# Designing an antibody Fv against an SsgA family regulator

The target is an SsgA family sporulation/cell division regulator from Actinomycetes.

Target sequence: MEAEYYSAVSEDGDRIEDPSEDALFMMIGDLDGTDNTFLAVRPAGGASGWSVSVTLLDGGRFEVVRRDTARDEHEVTVSASPNDIARELTIWLAARDTGAR

Starting Fv, with VH and VL each numbered sequentially: VH: EVQLQESGPSLVKPSQTLSLTCSVTGDSITKGLWSWIRKFPGNKLEYMGYISSDGVTDYHPSLKSRISITRDTSKNQYYLQLNSVTTEDTATYYCARLSGDYWGQGTSVTVSS VL: DIVLTQSPATLSVTPGDSVSLSCRASQSVGSNFHWYQQKSHESPRLLIKYVSELESGIPSRFSGSGSGTDFTLSINSVETEDFGMYFCQQNMPFLATFGGGTKLEIK

The two are predicted to dock like this:
Amino acid sequence: MEAEYYSAVSEDGDRIEDPSEDALFMMIGDLDGTDNTFLAVRPAGGASGWSVSVTLLDGGRFEVVRRDTARDEHEVTVSASPNDIARELTIWLAARDTGAR
Amino acid sequence: EVQLQESGPSLVKPSQTLSLTCSVTGDSITKGLWSWIRKFPGNKLEYMGYISSDGVTDYHPSLKSRISITRDTSKNQYYLQLNSVTTEDTATYYCARLSGDYWGQGTSVTVSS
Amino acid sequence: DIVLTQSPATLSVTPGDSVSLSCRASQSVGSNFHWYQQKSHESPRLLIKYVSELESGIPSRFSGSGSGTDFTLSINSVETEDFGMYFCQQNMPFLATFGGGTKLEIK
């Protein structure tokens, strides 16, 4: 059970190592308002200063929280589009990995 | 109806290992995140860590060097081990699945010589 | 590491008073922010999930508000059954943290 760059885990316990954009889209689509309400993406190895969460809100919108302490970034955004979220997250995550070894 | 029940010793000597069991009924521990949380004298809560449905764990940074959370899916139980305890580990220990707001009744553990 | 700071530590009120409890996060936590109640000899109980969503079975005198780093739990017309501890909590990522608690007690 080893991610090379990062892993995504949902509240229901599903885990995908180094998820593709499509995998993130599917995980976001699996969120519900009861027992699987959010997912998080974390760096491999666990010691990095960044993380992401995606939370399903009432009304079918999603809240995305991005943190990166190395870049002093703390952003909260809201979107109704799992496709847009998955694409934007994939770009954001790629910017984290290009700085890693 | 998910139910959680803690069990284990109420008294542990300093430097020993505290071992607790959470027995789960009403749902399988192979789904969800299963947590240990403790309440200190003075009513402070500390989230200790969790074990996921696939057996992966994550722990509070202050506990990482001495905590272990494990499970036995055939018994539908998960476990806390806390090594090298001191009197500062005296607390009420809860097992919980925060998703759905399911908590055990808590078990009081005193660390004393 | 996200720190949740609750204030005040103790709030002494007469039944019928309306009160507000404050929780401040050291970093923006979004909406994955919750309030718990713990009465004497009981396990914690979820009151408010996702900042403002009232949990099933919780009286409507409880409400939550806030965003970013500042959050408030309000109790309109406190009843005797409401005395006890109140904790804010966030779980982002999945390692939850709790605030230090506010004790609501009878004046």
């Amino acid at each position: 059970m080893e991610a090379e760059y990062y892993s995504a885990v949902s509240e229901d316990g599903d885990r995908i190592e180094d998820p593709s954009e499509d995998a993130l889209f599917m995980m976001i689509g699996d969120l519900d308002g009861t027992d699987n309400t959010f997912l998080a993406v974390r760096p491999a190895g666990g010691a990095s200063g960044w993380s992401v969460s995606v939370t399903l809100l009432d009304g079918g919108r999603f809240e995305v929280v991005r943190r990166d302490t190395a870049r002093d970034e703390h952003e909260v955004t809201v979107s109704a589009s799992p496709n847009d979220i998955a694409r934007e997250l994939t770009i954001w995550l790629a910017a984290r990995d290009t700085g890693a070894r | 109806e998910v139910q959680l029940q803690e069990s284990g010793p109420s008294l542990v000597k300093p430097s020993q290992t505290l071992s607790l069991t959470c027995s789960v009924t009403g749902d399988s521990i192979t789904k969800g995140l299963w947590s240990w949380i403790r309440k200190f004298p003075g009513n402070k809560l500390e989230y200790m860590g969790y074990i996921s449905s696939d057996g992966v764990t994550d722990y509070h940074p202050s506990l990482k060097s001495r905590i272990s959370i494990t499970r036995d899916t055939s018994k539908n139980q998960y476990y806390l081990q806390l090594n090298s305890v001191t009197t500062e580990d005296t607390a009420t220990y809860y097992c919980a699945r925060l998703s759905g707001d399911y908590w055990g009744q808590g078990t009081s553990v005193t660390v004393s010589s | 590491d996200i720190v949740l700071t609750q204030s005040p530590a103790t709030l002494s009120v007469t039944p019928g008073d309306s009160v507000s409890l404050s929780c401040r996060a050291s970093q923006s936590v979004g909406s994955n922010f919750h309030w718990y109640q713990q009465k004497s000899h009981e396990s914690p109980r979820l009151l408010i999930k996702y900042v403002s969503e009232l949990e099933s079975g919780i009286p409507s005198r409880f409400s939550g508000s806030g965003s970013g780093t500042d959050f408030t739990l309000s109790i309109n017309s406190v009843e005797t059954e409401d005395f006890g501890m109140y904790f804010c909590q966030q779980n982002m990522p999945f390692l939850a943290t709790f605030g230090g608690g506010t004790k609501l007690e009878i004046k």

Every structure and binding outcome here comes from computation rather than experiment.

## Round 1: VL M92→L

Problem. VL M92, in CDR-L3, rests against target S53 and V65. Report the expected binding outcome of VL M92→L relative to the starting design.

Solution. Binding is predicted to improve, and this variant becomes the working design. Leucine keeps both contacts and also reaches target F38. Elsewhere, VH L33 settles against target E11, while two hydrogen bonds disappear: VH S99 to target E11, and the VL S28 backbone to target R67. Methionine and leucine are both nonpolar, so the gain probably comes from shape, with the branched, less flexible leucine fitting better between the target's aromatic ring and valine.

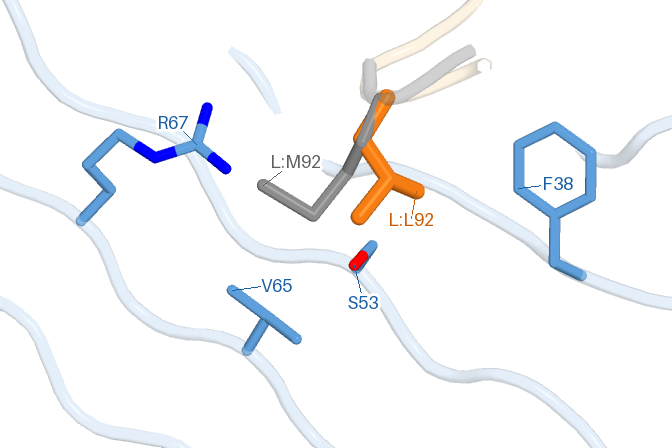
VL M92→L beside target F38, S53, V65 and R67, with the old side chain in gray, the new one in orange and target residues in blue. Only one of the repeated predictions is pictured each time, with dashes for its possible hydrogen bonds; a bond that most other predictions lack is treated as absent in the text.

## Round 2: VH D54→E

Problem. VH D54, in CDR-H2, only grazes target G13 and R15. Does VH D54→E reduce the predicted affinity for the target?

Solution. Yes, predicted affinity falls, and the aspartate stays. Glutamate makes the same marginal contacts. The VL S28 backbone regains its hydrogen bond to target R67, but VH L33 comes away from target E11. Since the charge is unchanged, the longer side chain may add flexibility without earning a new interaction, though the local contacts do not explain the loss.

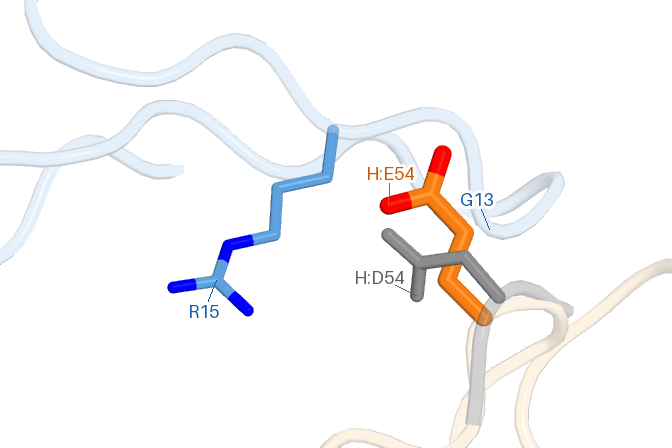
VH D54→E with target G13 and R15.

## Round 3: VH D54→H

Problem. VH D54 holds a negative charge at the fringe of target G13 and R15. What is the likely effect of VH D54→H?

Solution. A large loss in binding is predicted, and the swap is dropped. The variant cannot be placed reliably on the target, so its contacts are unknown. Histidine is bulkier and lacks the negative charge that would complement target R15. Together with the milder loss for glutamate, this suggests that both size and charge matter here.

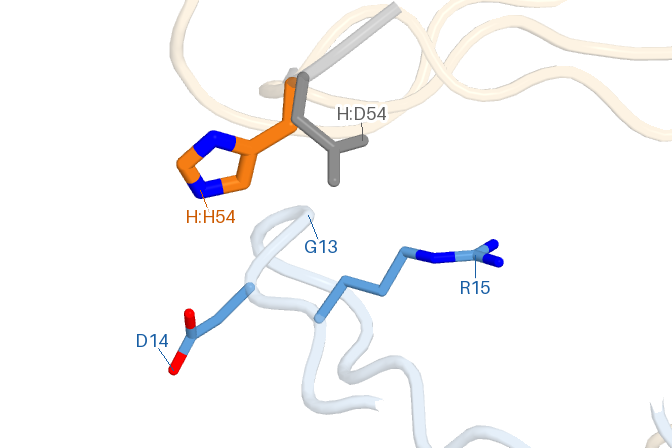
VH D54→H laid onto the earlier design's pose, with target G13, D14 and R15.

## Round 4: VH D58→V

Problem. VH D58, in CDR-H2, forms a salt bridge with target R42. Report the expected outcome of VH D58→V relative to the working design.

Solution. Binding is expected to be severely impaired, so the working design is unchanged. No dependable structure of the complex emerges. Valine is nonpolar and cannot pair with arginine's positive charge, making loss of the salt bridge the likely cause.

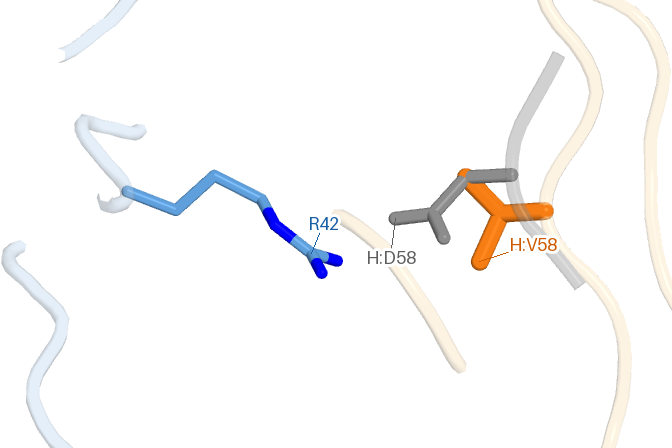
VH D58→V with target R42.

## Round 5: VH Y50→F

Problem. VH Y50, in CDR-H2, lightly brushes target R42. Does VH Y50→F reduce the predicted affinity?

Solution. Yes, it is predicted to weaken binding, and tyrosine is retained. The variant's placement is uncertain, so any explanation is tentative. The swap removes only a hydroxyl group, which may help provide polar surroundings for target R42.

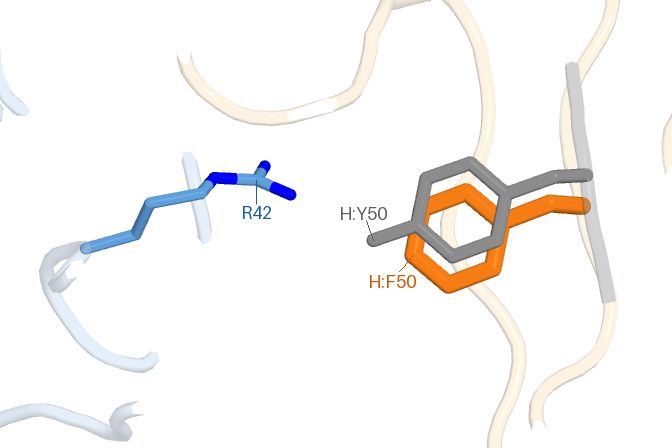
VH Y50→F with target R42.

## Round 6: VH D58→Y

Problem. The carboxylate of VH D58 pairs with target R42. What is the likely effect of VH D58→Y?

Solution. The prediction is a large loss in binding, and the swap is set aside. The modelled complex is too uncertain to supply contacts. Tyrosine can hydrogen-bond or stack with arginine in general, but here a large neutral ring appears to be no substitute for a compact negative charge.

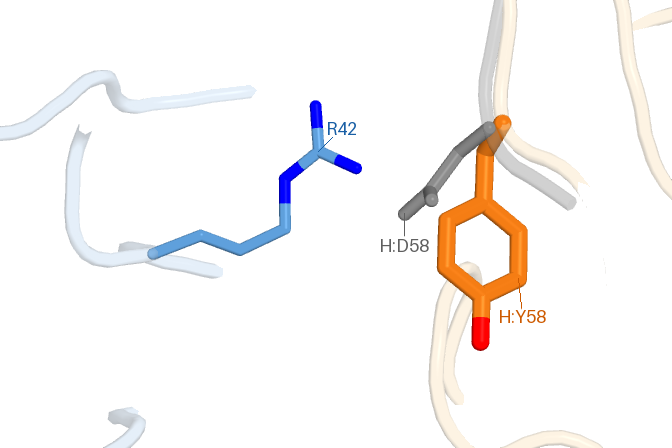
VH D58→Y with target R42.

## Round 7: VH L33→Y

Problem. VH L33, in CDR-H1, lies against target E11. Report the expected outcome of VH L33→Y relative to the working design.

Solution. Expected binding is much poorer, so leucine stays. There is no trustworthy pose to inspect. One plausible reading is that the longer, rigid tyrosine crowds the target loop around E11, where leucine has room to fit.

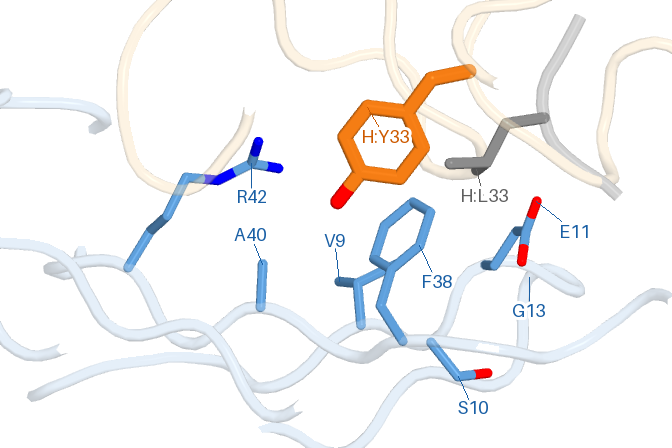
VH L33→Y with target V9, S10, E11, G13, F38, A40 and R42.

## Round 8: VH S99→D

Problem. VH S99, in CDR-H3, contacts target E11 and hydrogen-bonds to the backbone of target D35. Does VH S99→D reduce the predicted affinity?

Solution. Yes, predicted affinity drops sharply, and serine is kept. How the variant would sit on the target is unresolved. Aspartate would bring a negative charge close to two acidic target residues and give up serine's hydrogen-bond donor, so repulsion and the lost hydroxyl are both reasonable suspects.

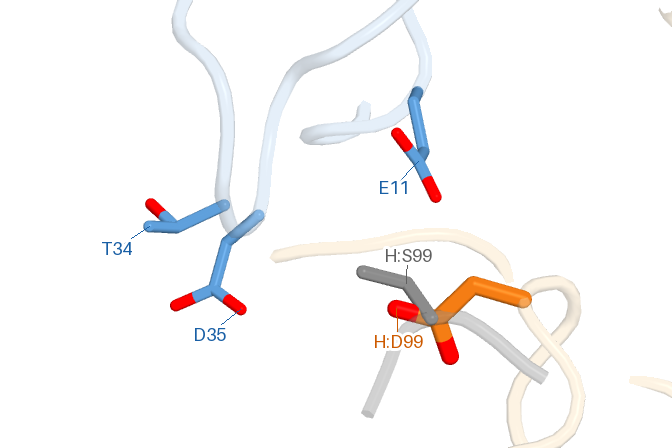
VH S99→D with target E11, T34 and D35.

## Round 9: VH S53→Q

Problem. VH S53, in CDR-H2, sits against target G13 and hydrogen-bonds to its backbone. What is the likely effect of VH S53→Q?

Solution. No real change in binding is predicted, and the working design keeps serine. Glutamine still touches target G13 but loses the hydrogen bond, while VH S99 gains one to target E11. The two changes may offset each other, or the original bond may contribute little.

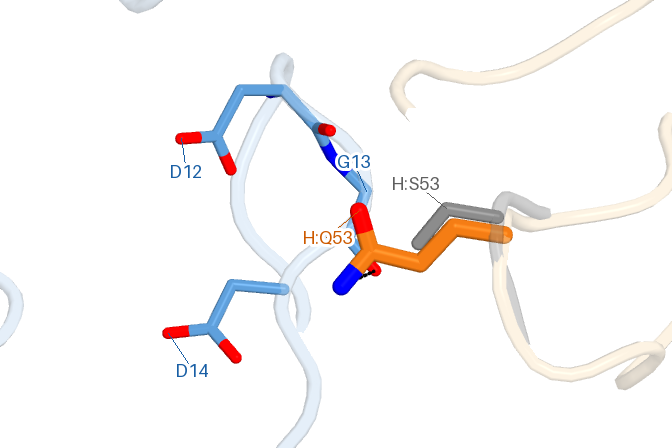
VH S53→Q with target D12, G13 and D14.

## Round 10: VL Y50→N

Problem. VL Y50, in CDR-L2, hydrogen-bonds to target T37 and leans on target T55. Report the expected outcome of VL Y50→N relative to the working design.

Solution. Binding is expected to be comparable, and the swap is not carried forward. The smaller asparagine loses the hydrogen bond and only skims target T55 and L56. The tyrosine's contacts therefore seem to add little: an interaction can be visible in a structure without being important.

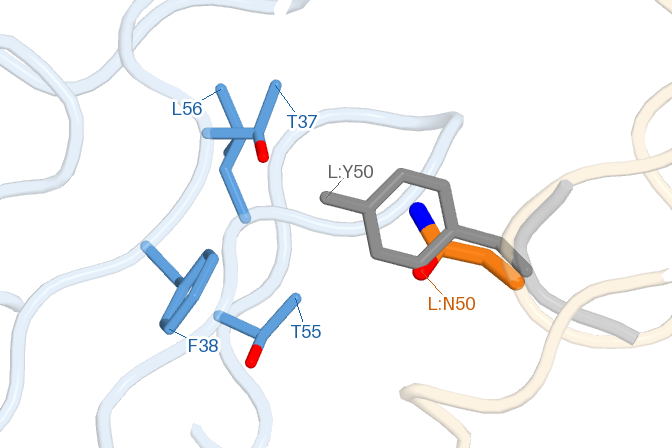
VL Y50→N with target T37, F38, T55 and L56.

## Round 11: VH D58→S

Problem. VH D58 is the salt-bridge partner of target R42. Does VH D58→S reduce the predicted affinity?

Solution. Yes, computed binding is far weaker, and aspartate remains. This variant also lacks a reliable pose. Serine is small and polar, so excess bulk or greasiness cannot account for all the losses at this position. Valine, tyrosine and serine all lack the negative charge, which points to the salt bridge as the feature that matters.

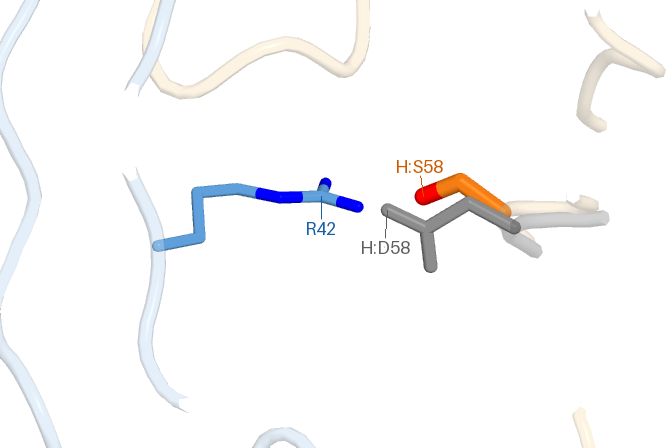
VH D58→S laid onto the earlier design's pose, with target R42.

## Round 12: VL S31→H

Problem. VL S31, in CDR-L1, hydrogen-bonds to target E63 through both its backbone and its side chain. What is the likely effect of VL S31→H?

Solution. Predicted binding stays about the same, so serine is retained. Histidine preserves both bonds and adds packing against target L57 and E63, and the VL S28 backbone bonds to target R67 again. Either side chain apparently satisfies the glutamate. The contacts do not show why the additions bring no gain.

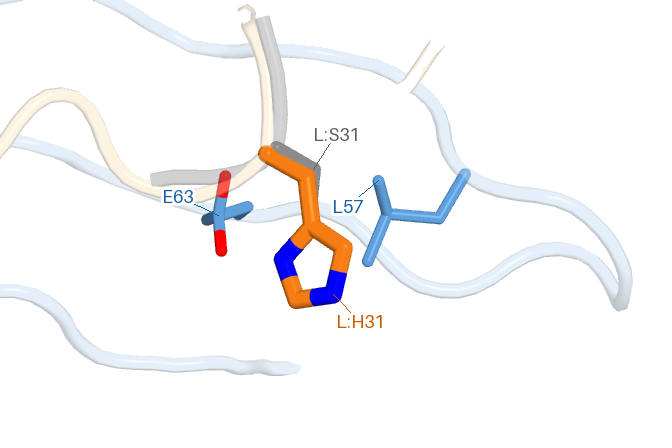
VL S31→H with target L57 and E63.

## Round 13: VL P93→F

Problem. VL P93, in CDR-L3, rests on target R42 and S51. Report the expected outcome of VL P93→F relative to the working design.

Solution. Binding is expected to improve, and the swap joins VL M92→L in the working design. Phenylalanine spreads across target S51, V52, S53 and R67, and the VL L92 backbone gains a hydrogen bond to target S53. In exchange, VH L33 leaves target E11, VL L92 leaves target F38, and VL Y50 loses its bond to target T37. The ring's broader coverage of the target's strands probably outweighs these losses, and removing proline may also free the loop to adjust.

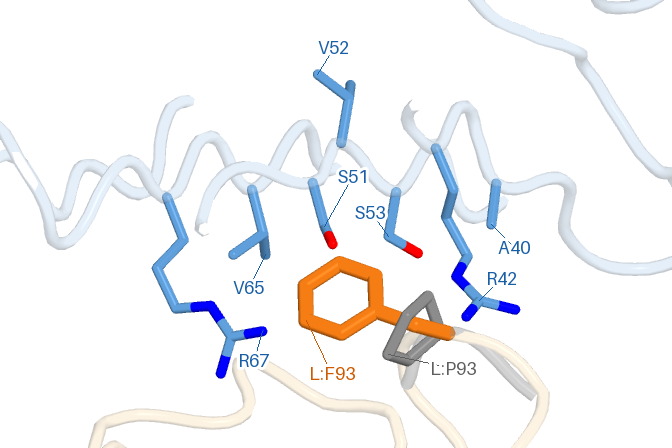
VL P93→F with target A40, R42, S51, V52, S53, V65 and R67.

## Round 14: VL F94→I

Problem. VL F94, in CDR-L3, covers target V9, S10, E11, F38, L39 and A40. Does VL F94→I reduce the predicted affinity?

Solution. No, predicted affinity is left roughly as it is, and phenylalanine stays. Isoleucine holds on to target V9, F38 and A40, while VH L33 returns to target E11. These retained nonpolar contacts may be the useful core of the patch, in which case an aromatic ring is optional.

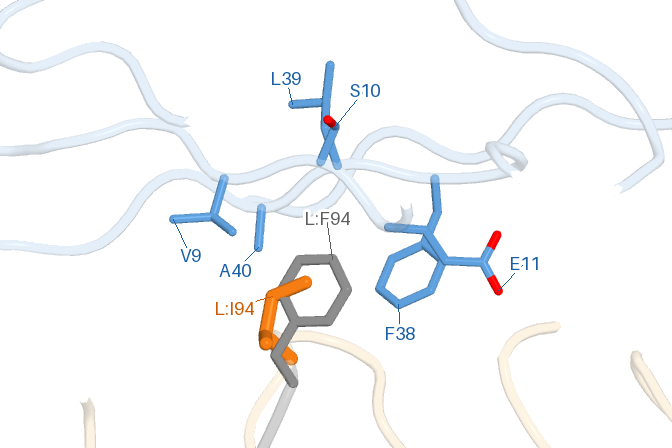
VL F94→I with target V9, S10, E11, F38, L39 and A40.

## Round 15: VL L95→E

Problem. VL L95, in CDR-L3, makes only glancing contact with target R42. What is the likely effect of VL L95→E?

Solution. A large gain in binding is predicted, and the swap enters the working design. Glutamate forms a salt bridge with a different arginine, target R67. Nearby, VH Y50 and the VL F93 backbone gain hydrogen bonds to target R42, and VL F93 reaches target V65. The bonds from VL Q27 to target R67 and from the VL L92 backbone to target S53 are lost. The likely explanation is that an underused nonpolar side chain gives way to an acid that complements this arginine-rich surface, with the new bonds around target R42 perhaps adding to the benefit.

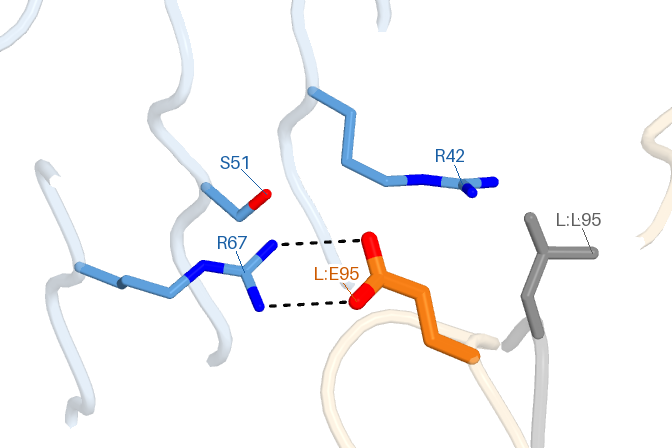
VL L95→E with target R42, S51 and R67.

## The resulting design

The best design carries VL M92→L + VL P93→F + VL L95→E, all in CDR-L3. It is predicted to bind far better than the starting Fv, and its interface is modelled with confidence.

Final sequence: VH: EVQLQESGPSLVKPSQTLSLTCSVTGDSITKGLWSWIRKFPGNKLEYMGYISSDGVTDYHPSLKSRISITRDTSKNQYYLQLNSVTTEDTATYYCARLSGDYWGQGTSVTVSS VL: DIVLTQSPATLSVTPGDSVSLSCRASQSVGSNFHWYQQKSHESPRLLIKYVSELESGIPSRFSGSGSGTDFTLSINSVETEDFGMYFCQQNLFFEATFGGGTKLEIK

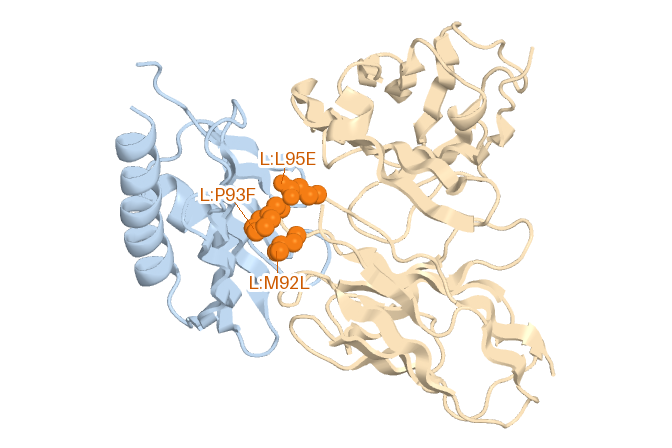
The whole final complex, with the target in pale blue, the binder in pale orange and the side chains that differ from the start as orange spheres.

## What this target wants from a binder

Above all, the predictions favor acidic partners for the target's arginines: VH D58 for target R42 and VL E95 for target R67. They also favor a short acid at VH D54, which forms a salt bridge with target R15 in the final model, and the hydroxyl of VH Y50, which bonds to target R42.

Across the target's strands, they favor nonpolar side chains from CDR-L3. Leucine suits VL 92, against target S53 and V65, and phenylalanine suits VL 93, over target S51 to S53. At VL 94, phenylalanine and isoleucine serve about equally against target V9, F38 and A40. VH S53, VL S31 and VL Y50 look more forgiving, although each is tested with just one alternative.

The predictions argue against neutral replacements for VH D58, a longer or bulkier residue at VH D54, and removing the hydroxyl of VH Y50. Near the target's acidic loop residues E11 and D35, they favor keeping leucine at VH 33 and a small neutral serine at VH 99, avoiding a large ring at the former and a negative charge at the latter.